Scientist: The target is a HEAT repeat domain-containing protein from Streptomyces, or possibly one domain of it: MLTGLAELDEWGVPAPESLGGRVRAAVLAELPLLMGCLTDPDPFVRQAAIRLACVGTRPADPAVVRTLADLHESDPSALTRADALTALSLLDPDPATVRDREATALDDRDREVRLAAALSGLDRAEPPYPAALMAVVATARTSS

The starting design is a 90-residue minibinder: DEDRDRFILFRFIFLFRQLFRNVFNDDDDDDDRRELSKKATKALLKALDELEPELSEKFKRPLRIIREAVEELMDIFFDDDDDDDRRRRR

Folding the sequences together gives this model.
């Protein structure tokens, strides 16, 4: 069974009868459970829930956007903060807020957050985002 | 249609971030994990090459920049492995 990229990419937002469309409907039917997982004490659960929110709650549910903003701003896990930023760039309908978060996150102490900011800002493909991406990638040479 | 292409770009952003995190794993001497990461990187490059022609022009440049970043990661972490007799020649 071919799943994943081809099925989700077929037409962007999946057709309702497709596997991706049925996954989306299932996520929306269980929104309170998703919201609980976004605040789960295990960071891997929170990160998985963020990814499900991106699949299942397009266009944005305001409660999801608000929770993701809280995760980006204050979650103790840098990976969760980075995942939340990436999700907000997709889901938050306010482009000025998204741009402000991305610009701030380019200076985050954690390179995972800086990486997420640089990638999300490529939507505009303007300075400083392509150079910021390559700068984060270059840290791989020095961290060995 | 724009929403579709933004979602495709978003998927590659998450994939790149996962790849980047895997490259920085503590146990780089684990040959099985390193080989899996190399295969995942090559699969990502192939997917970028196959999908770019299907995207609207607005999203092609972001995808090319992501491809350049993936290629740079390849050079940093897997270039030293493309000649496995490095110890005998270098």
């Amino acid at each position: 069974m071919l799943t994943g990229l081809a099925e989700l990419d077929e037409w962007g937002v999946p057709a309702p009868e497709s596997l991706g469309g049925r996954v989306r409907a299932a996520v929306l039917a269980e929104l309170p459970l998703l919201m609980g997982c976004l605040t789960d004490p295990d960071p891997f659960v929170r990160q998985a829930a963020i990814r499900l929110a991106c699949v299942g709650t397009r266009p944005a549910d305001p409660a999801v956007v608000r929770t993701l903003a809280d995760l980006h701003e204050s979650d103790p896990s840098a990976l969760t903060r980075a995942d939340a930023l990436t999700a907000l760039s997709l889901l938050d309908p306010d482009p000025a807020t998204v741009r402000d978060r991305e610009a701030t996150a380019l200076d985050d102490r954690d390179r995972e957050v800086r990486l997420a900011a640089a990638l999300s800002g490529l939507d505009r493909a303007e300075p400083p985002y392509p150079a910021a991406l390559m700068a984060v990638v270059a840290t791989a040479r020095t961290s060995s | 249609d724009e929403d579709r292409d933004r979602f495709i770009l978003f998927r590659f952003i998450f994939l790149f971030r996962q790849l980047f995190r895997n490259v920085f794993n503590d146990d780089d001497d684990d040959d099985d994990r390193r080989e899996l990461s190399k295969k995942a990187t090559k699969a990502l490059l192939k997917a970028l090459d196959e999908l770019e022609p299907e995207l609207s022009e607005k999203f092609k440049r972001p995808l090319r920049i992501i491809r350049e970043a993936v290629e740079e990661l390849m050079d940093i972490f897997f270039d030293d492995d493309d000649d496995d007799d490095r110890r005998r020649r270098r």

Where does it sit?

Colleague: Its first and third helices lie against a mostly helical surface of the target, with nonpolar residues such as Leu90, Leu119 and Val137 among charged ones such as Arg51, Asp83 and Arg141. All structures and binding effects here are computed, and none is measured.

Scientist: The first mutant changes the binder's Asp3 to Glu and Glu72 to Asp. Asp3 grazes target Arg58, while Glu72 lies against Met134 and Val137 and pairs with Arg141. Keep or toss?

Colleague: Toss; predicted binding worsens. Glu3 gains a salt bridge to Arg58, but the shorter Asp72 loses the one to Arg141 and most of its packing. Lost reach may be the cost, though the two mutations aren't separated.

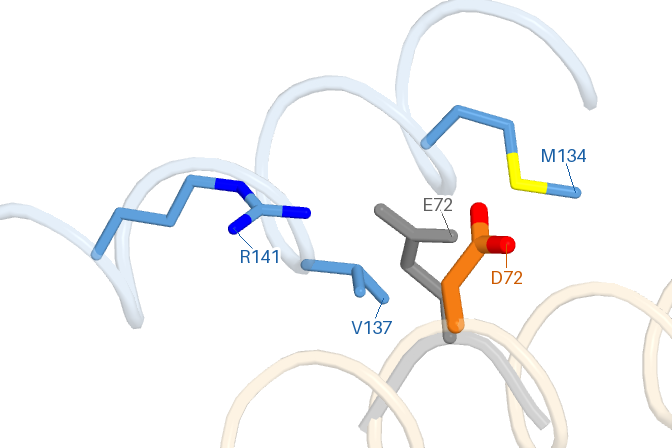
Glu72 to Asp beside target Met134, Val137 and Arg141, with the old side chain gray, the new one orange and the target blue. Only one of the repeated predictions is pictured each time, with dashes for its possible hydrogen bonds; the text follows the consensus of the predictions, so the two can differ.

Scientist: The binder's Gln18, in the first helix, just brushes target Arg51. Does Gln18 to Val enhance affinity over the running best?

Colleague: No, predicted affinity is diminished. Valine makes no lasting contact, and binder Arg6 loses its hydrogen bond to target Ser89. Valine's branching suits helices poorly, which may contribute.

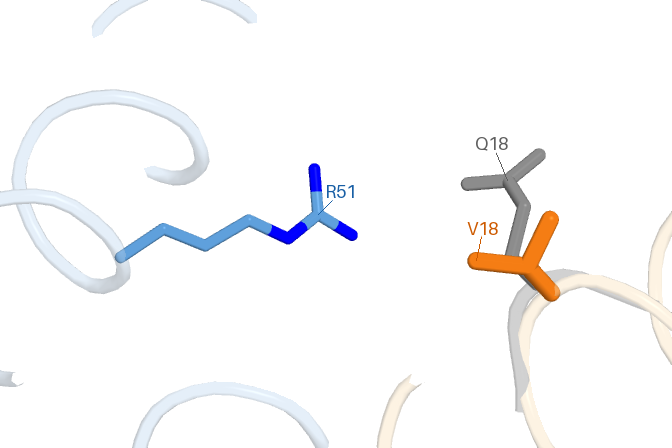
Gln18 to Val near target Arg51.

Scientist: In the binder's third helix, Glu68 skims target Met134. After Glu68 to Ser, does it attach better?

Colleague: No, it is predicted to attach less well. Serine skims Met134 too, so the contacts don't explain the drop.

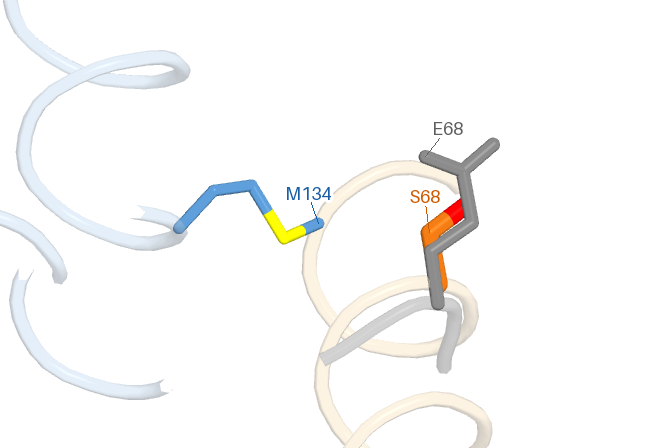
Glu68 to Ser near target Met134.

Scientist: The binder's Arg6 hydrogen-bonds to the backbone of target Ser89, and its Phe59 has no regular contact. How does affinity change with Arg6 to Asn plus Phe59 to Ile?

Colleague: Predicted affinity falls. Asn6 loses the bond and only grazes target Leu90, binder Phe7 comes off Leu90, and Ile59 stays out of contact. Asparagine may be too short, but Ile59 could also disturb the fold.

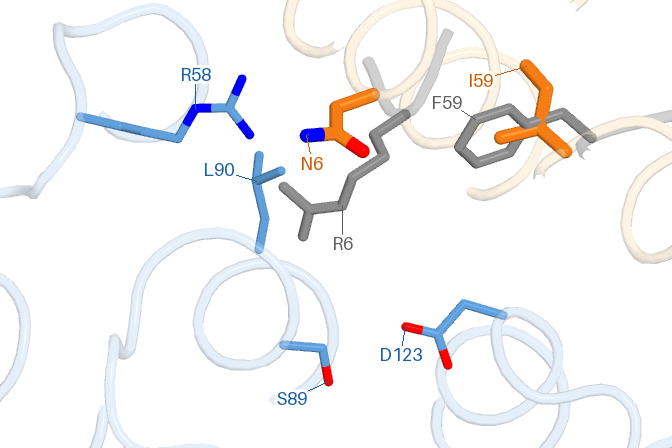
Arg6 to Asn and Phe59 to Ile, with target Arg58, Ser89, Leu90 and Asp123.

Scientist: The binder's Arg21 rests on target Leu79 and Glu112, near the like charge of Arg51. Tell me if Arg21 to Met compromises binding.

Colleague: Yes, in the prediction it does. Methionine keeps both packing contacts and removes the like charge, so the contacts offer no clear cause. A nonpolar side chain may suit this charged neighbourhood poorly.

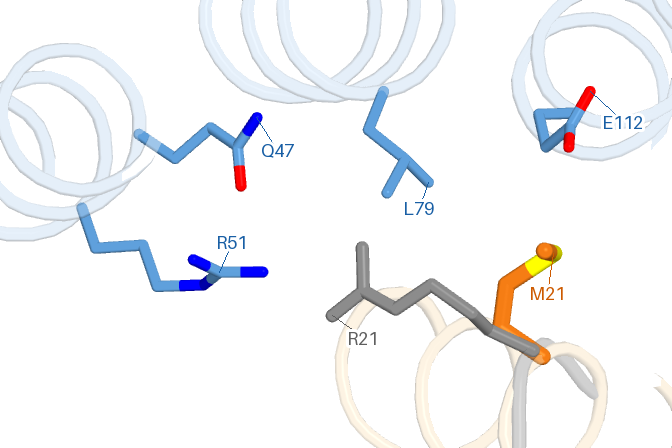
Arg21 to Met among target Gln47, Arg51, Leu79 and Glu112.

Scientist: The binder's Leu73 sits against target Val137. Is Leu73 to Arg one to keep or toss?

Colleague: Toss; predicted binding worsens sharply. The mutant has no reliable modelled placement, so its contacts are unknown. A long, charged side chain probably fits badly on this nonpolar patch.

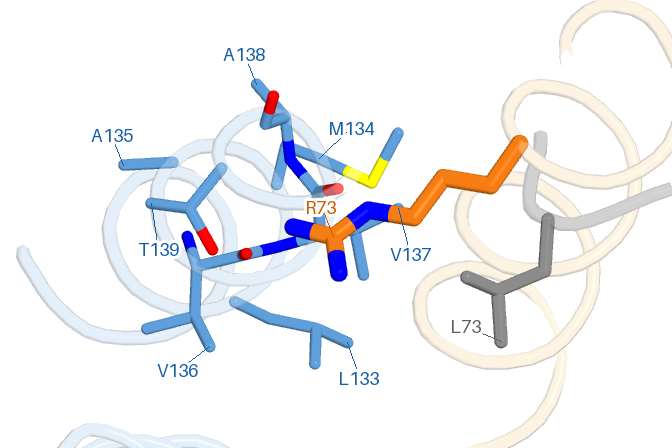
Leu73 to Arg, laid onto the earlier design's pose, beside target Leu133 through Thr139.

Scientist: Nearby, the binder's Ile76 touches target Val137, Ala140 and Arg141. Does Ile76 to Leu enhance affinity?

Colleague: No, computed affinity is diminished. Leucine retains only Arg141. It is the same size as isoleucine but branches farther from the backbone, so shape seems to matter here.

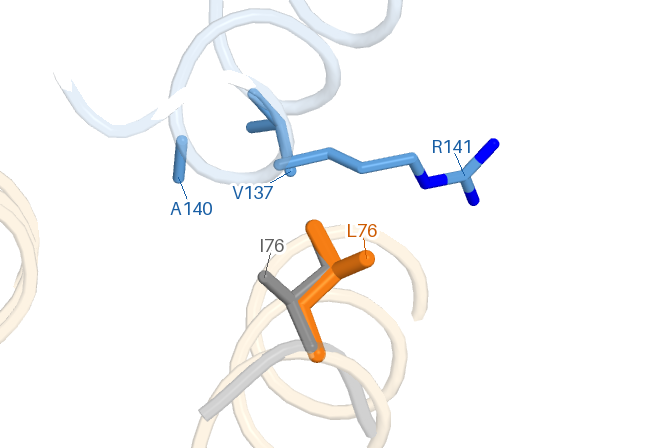
Ile76 to Leu beside target Val137, Ala140 and Arg141.

Scientist: The binder's Asp3 grazes target Arg58, and its Arg11 grazes target Gly4. With Asp3 to Gly and Arg11 to Lys, does it attach better?

Colleague: Yes, it is predicted to attach better, and this becomes the running best. Gly3 makes a backbone-to-backbone hydrogen bond with target Glu10, while Lys11 has no lasting contact. Glycine's flexibility may allow that approach, but neither mutation can be credited alone.

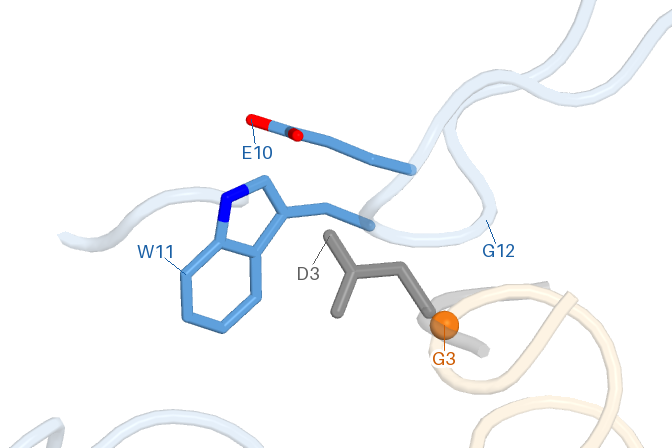
Asp3 to Gly near target Glu10, Trp11 and Gly12.

Scientist: In the binder's third helix, Pro62 lies against target Leu122, Asp123 and Ala125. What does Pro62 to Lys do?

Colleague: Predicted affinity rises, so it joins the running best. Lysine still packs against Leu122 and Asp123, and adds both a salt bridge to Asp123 and a hydrogen bond to its backbone. Binder Arg6 also gains contacts with Leu90 and Asp123. Charge pairing plausibly outweighs some losses elsewhere, including binder Arg17's hydrogen bond to Thr86.

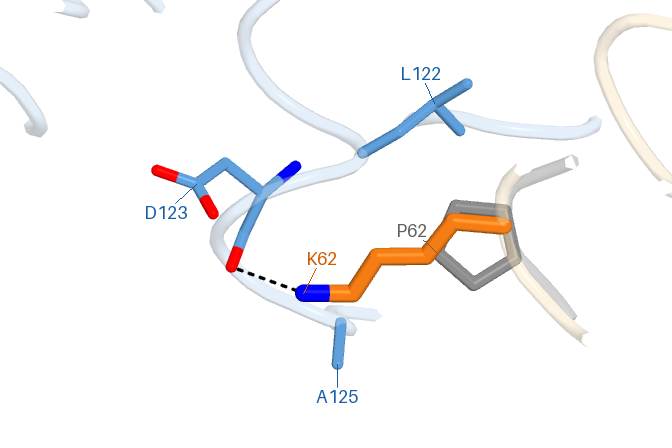
Pro62 to Lys beside target Leu122, Asp123 and Ala125.

Scientist: The binder's Phe10 now covers target Thr86, Ser89, Leu90 and Asp123. Does Phe10 to Leu compromise binding?

Colleague: Yes, predicted binding is badly compromised. Leucine touches Cys54, Thr86 and Leu90 but leaves Ser89 and Asp123, and binder Arg6 loses its hydrogen bond to Leu90. The broad ring probably fills this space in a way leucine can't.

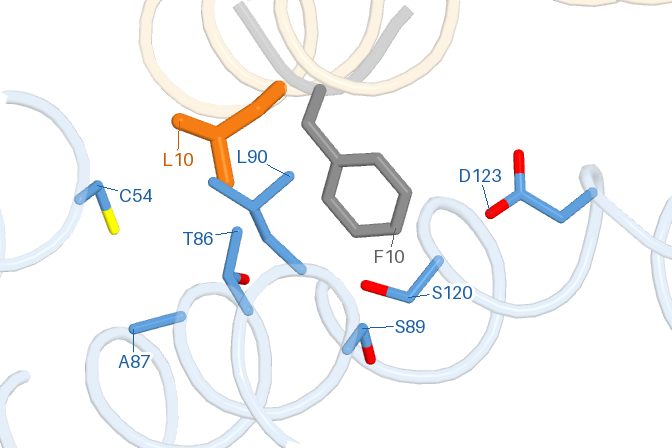
Phe10 to Leu among target residues including Cys54, Thr86, Ser89, Leu90 and Asp123.

Scientist: From those same ring contacts, take Phe10 to Lys, together with Gln18 to Glu at the binder position that brushes target Arg51. Keep or toss?

Colleague: Toss; computed binding is far worse. Lys10 hydrogen-bonds to Ser89 and pairs with Asp123, and Glu18 pairs with Arg51, but packing on Thr86 goes and binder Arg6 comes off Leu90. The leucine result suggests that new salt bridges can't replace the ring, though Glu18 may share the blame.

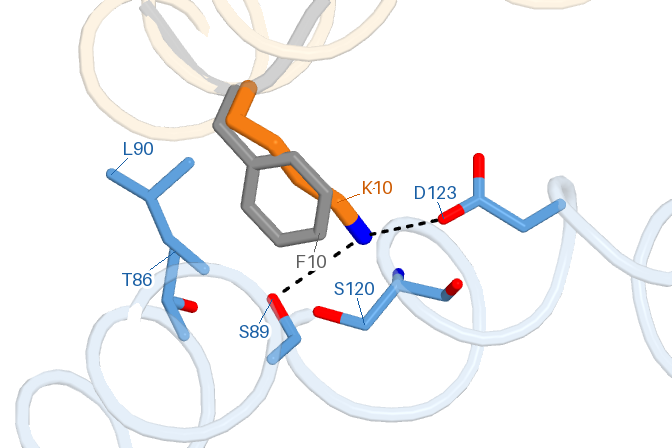
Phe10 to Lys among target Thr86, Ser89, Leu90, Ser120 and Asp123.

Scientist: The binder's Arg17 forms a salt bridge with target Asp83 and lies along Ala82, Leu115, Ala116 and Leu119, near Arg51. Does Arg17 to Phe enhance affinity?

Colleague: No, predicted affinity is greatly diminished, and no dependable pose emerges. Arginine offers a slender chain to the nonpolar residues and a charged tip to Asp83. A rigid, uncharged ring presumably can't do both jobs.

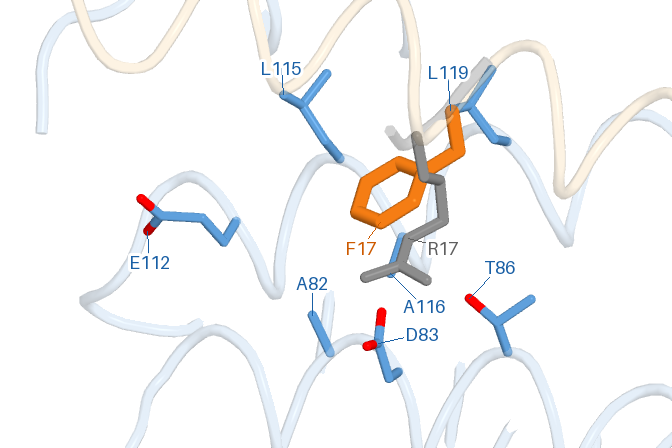
Arg17 to Phe among target residues including Asp83, Leu115 and Leu119.

Scientist: The binder's Arg21, still near target Arg51, now touches Leu79 and pairs with Asp83, while its Arg33 has no regular contact. After Arg21 to Ser and Arg33 to Ile, does it attach better?

Colleague: No, it is predicted to attach about as before, so the running best stands. Ser21 only skims Leu79 and Glu112, and Ile33 stays clear. Losing attraction and repulsion together may balance out, or Ile33 may compensate. Arginine doesn't look essential at 21, although methionine fared worse in the earlier design.

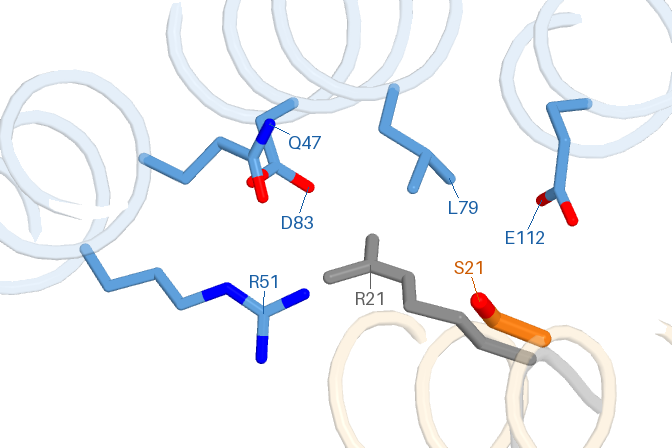
Arg21 to Ser among target Gln47, Arg51, Leu79, Asp83 and Glu112.

Scientist: The binder's Phe24 contacts target Arg111, Ala140 and Ser143. Describe the effect of Phe24 to Ala.

Colleague: Predicted affinity rises, and the running best takes on this mutation. Alanine keeps only Ala140, but binder Phe20 now reaches Ala140 too, and binder Ile76 and Phe77 gain a backbone hydrogen bond and packing, respectively, with Arg141. Binder Arg21 and Glu72 lose their salt bridges, and Ile76 leaves Ala140. Removing the ring may let the neighbouring side chains settle more comfortably.

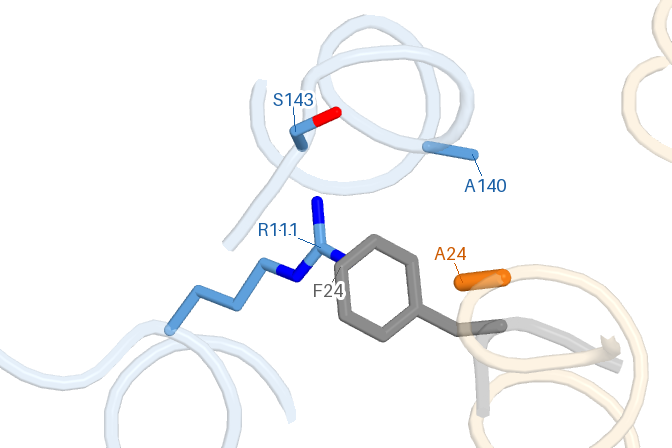
Phe24 to Ala near target Arg111, Ala140 and Ser143.

Scientist: In the binder's second helix, Leu51 touches target Leu5. Does Leu51 to Ile compromise binding?

Colleague: No, predicted binding is intact, and the running best keeps leucine. Isoleucine loses the contact, which suggests it contributes little.

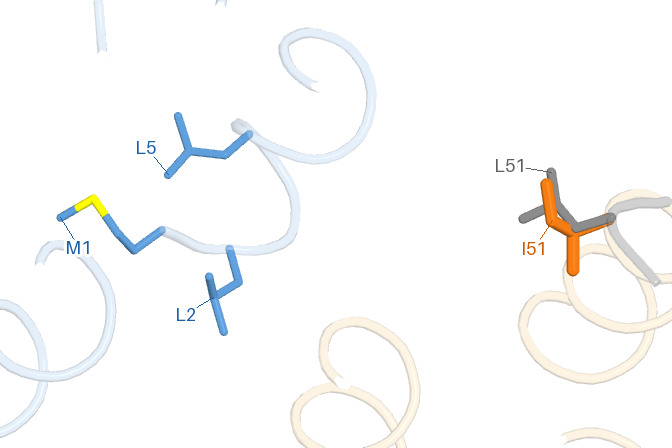
Leu51 to Ile near target Met1, Leu2 and Leu5.

Scientist: The binder's Ile13 rests on target Leu119, and its Val23 has no lasting contact. Ile13 to Arg with Val23 to Ile: keep or toss?

Colleague: Toss; predicted binding worsens greatly. Arg13 touches Thr86, Leu119 and Ser120, hydrogen-bonds to Ser89 and pairs with Asp123, while Ile23 stays clear. However, binder Arg6 and Leu9 stop packing on Asp123, and Phe10 leaves Ser89. Arginine may crowd its neighbours or be costly to bury, though Ile23 could contribute.

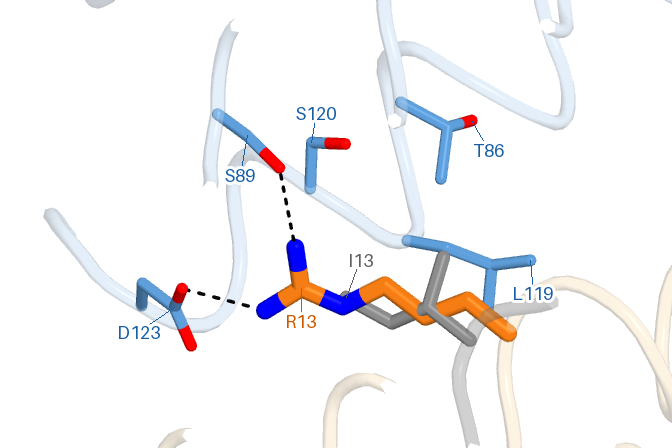
Ile13 to Arg among target Thr86, Ser89, Leu119, Ser120 and Asp123.

Scientist: Which design comes out best overall?

Colleague: The one carrying Asp3 to Gly, Arg11 to Lys, Pro62 to Lys and Phe24 to Ala. It is predicted to bind far better than the start, with a confidently modelled interface. Its sequence is: DEGRDRFILFKFIFLFRQLFRNVANDDDDDDDRRELSKKATKALLKALDELEPELSEKFKRKLRIIREAVEELMDIFFDDDDDDDRRRRR

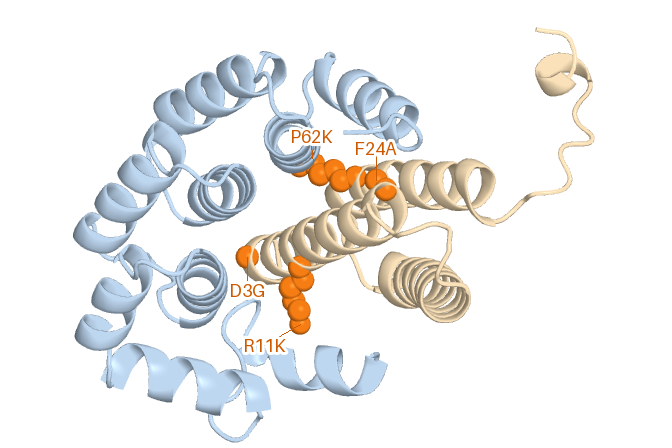
The final complex, with the target pale blue, the binder pale orange and the side chains that differ from the start as orange spheres.

Scientist: So what does this target want from a binder?

Colleague: The predictions favor a closely fitted nonpolar core with a few well-placed charges. On the binder's first helix, that means an aromatic ring at 10 over target Thr86 and Leu90, arginine at 17 reaching Asp83, and probably a compact nonpolar residue at 13 against Leu119. Binder Phe14, Phe16 and Phe20 extend that surface, though they are untested. On the third helix, they favor Leu73 and Ile76 against target Val137, and lysine at 62 pairing with Asp123.

At the edges, they favor alanine over a ring at 24, and Gly3 with Lys11 as a pair. More tentatively, they favor keeping Arg6 and Glu72, along with Gln18 and Glu68. They argue against putting charge at 73, and probably at 10 or 13, or replacing Arg17 with a ring. Avoid adding salt bridges at the expense of packing, since several mutants gain them and are still predicted to bind worse.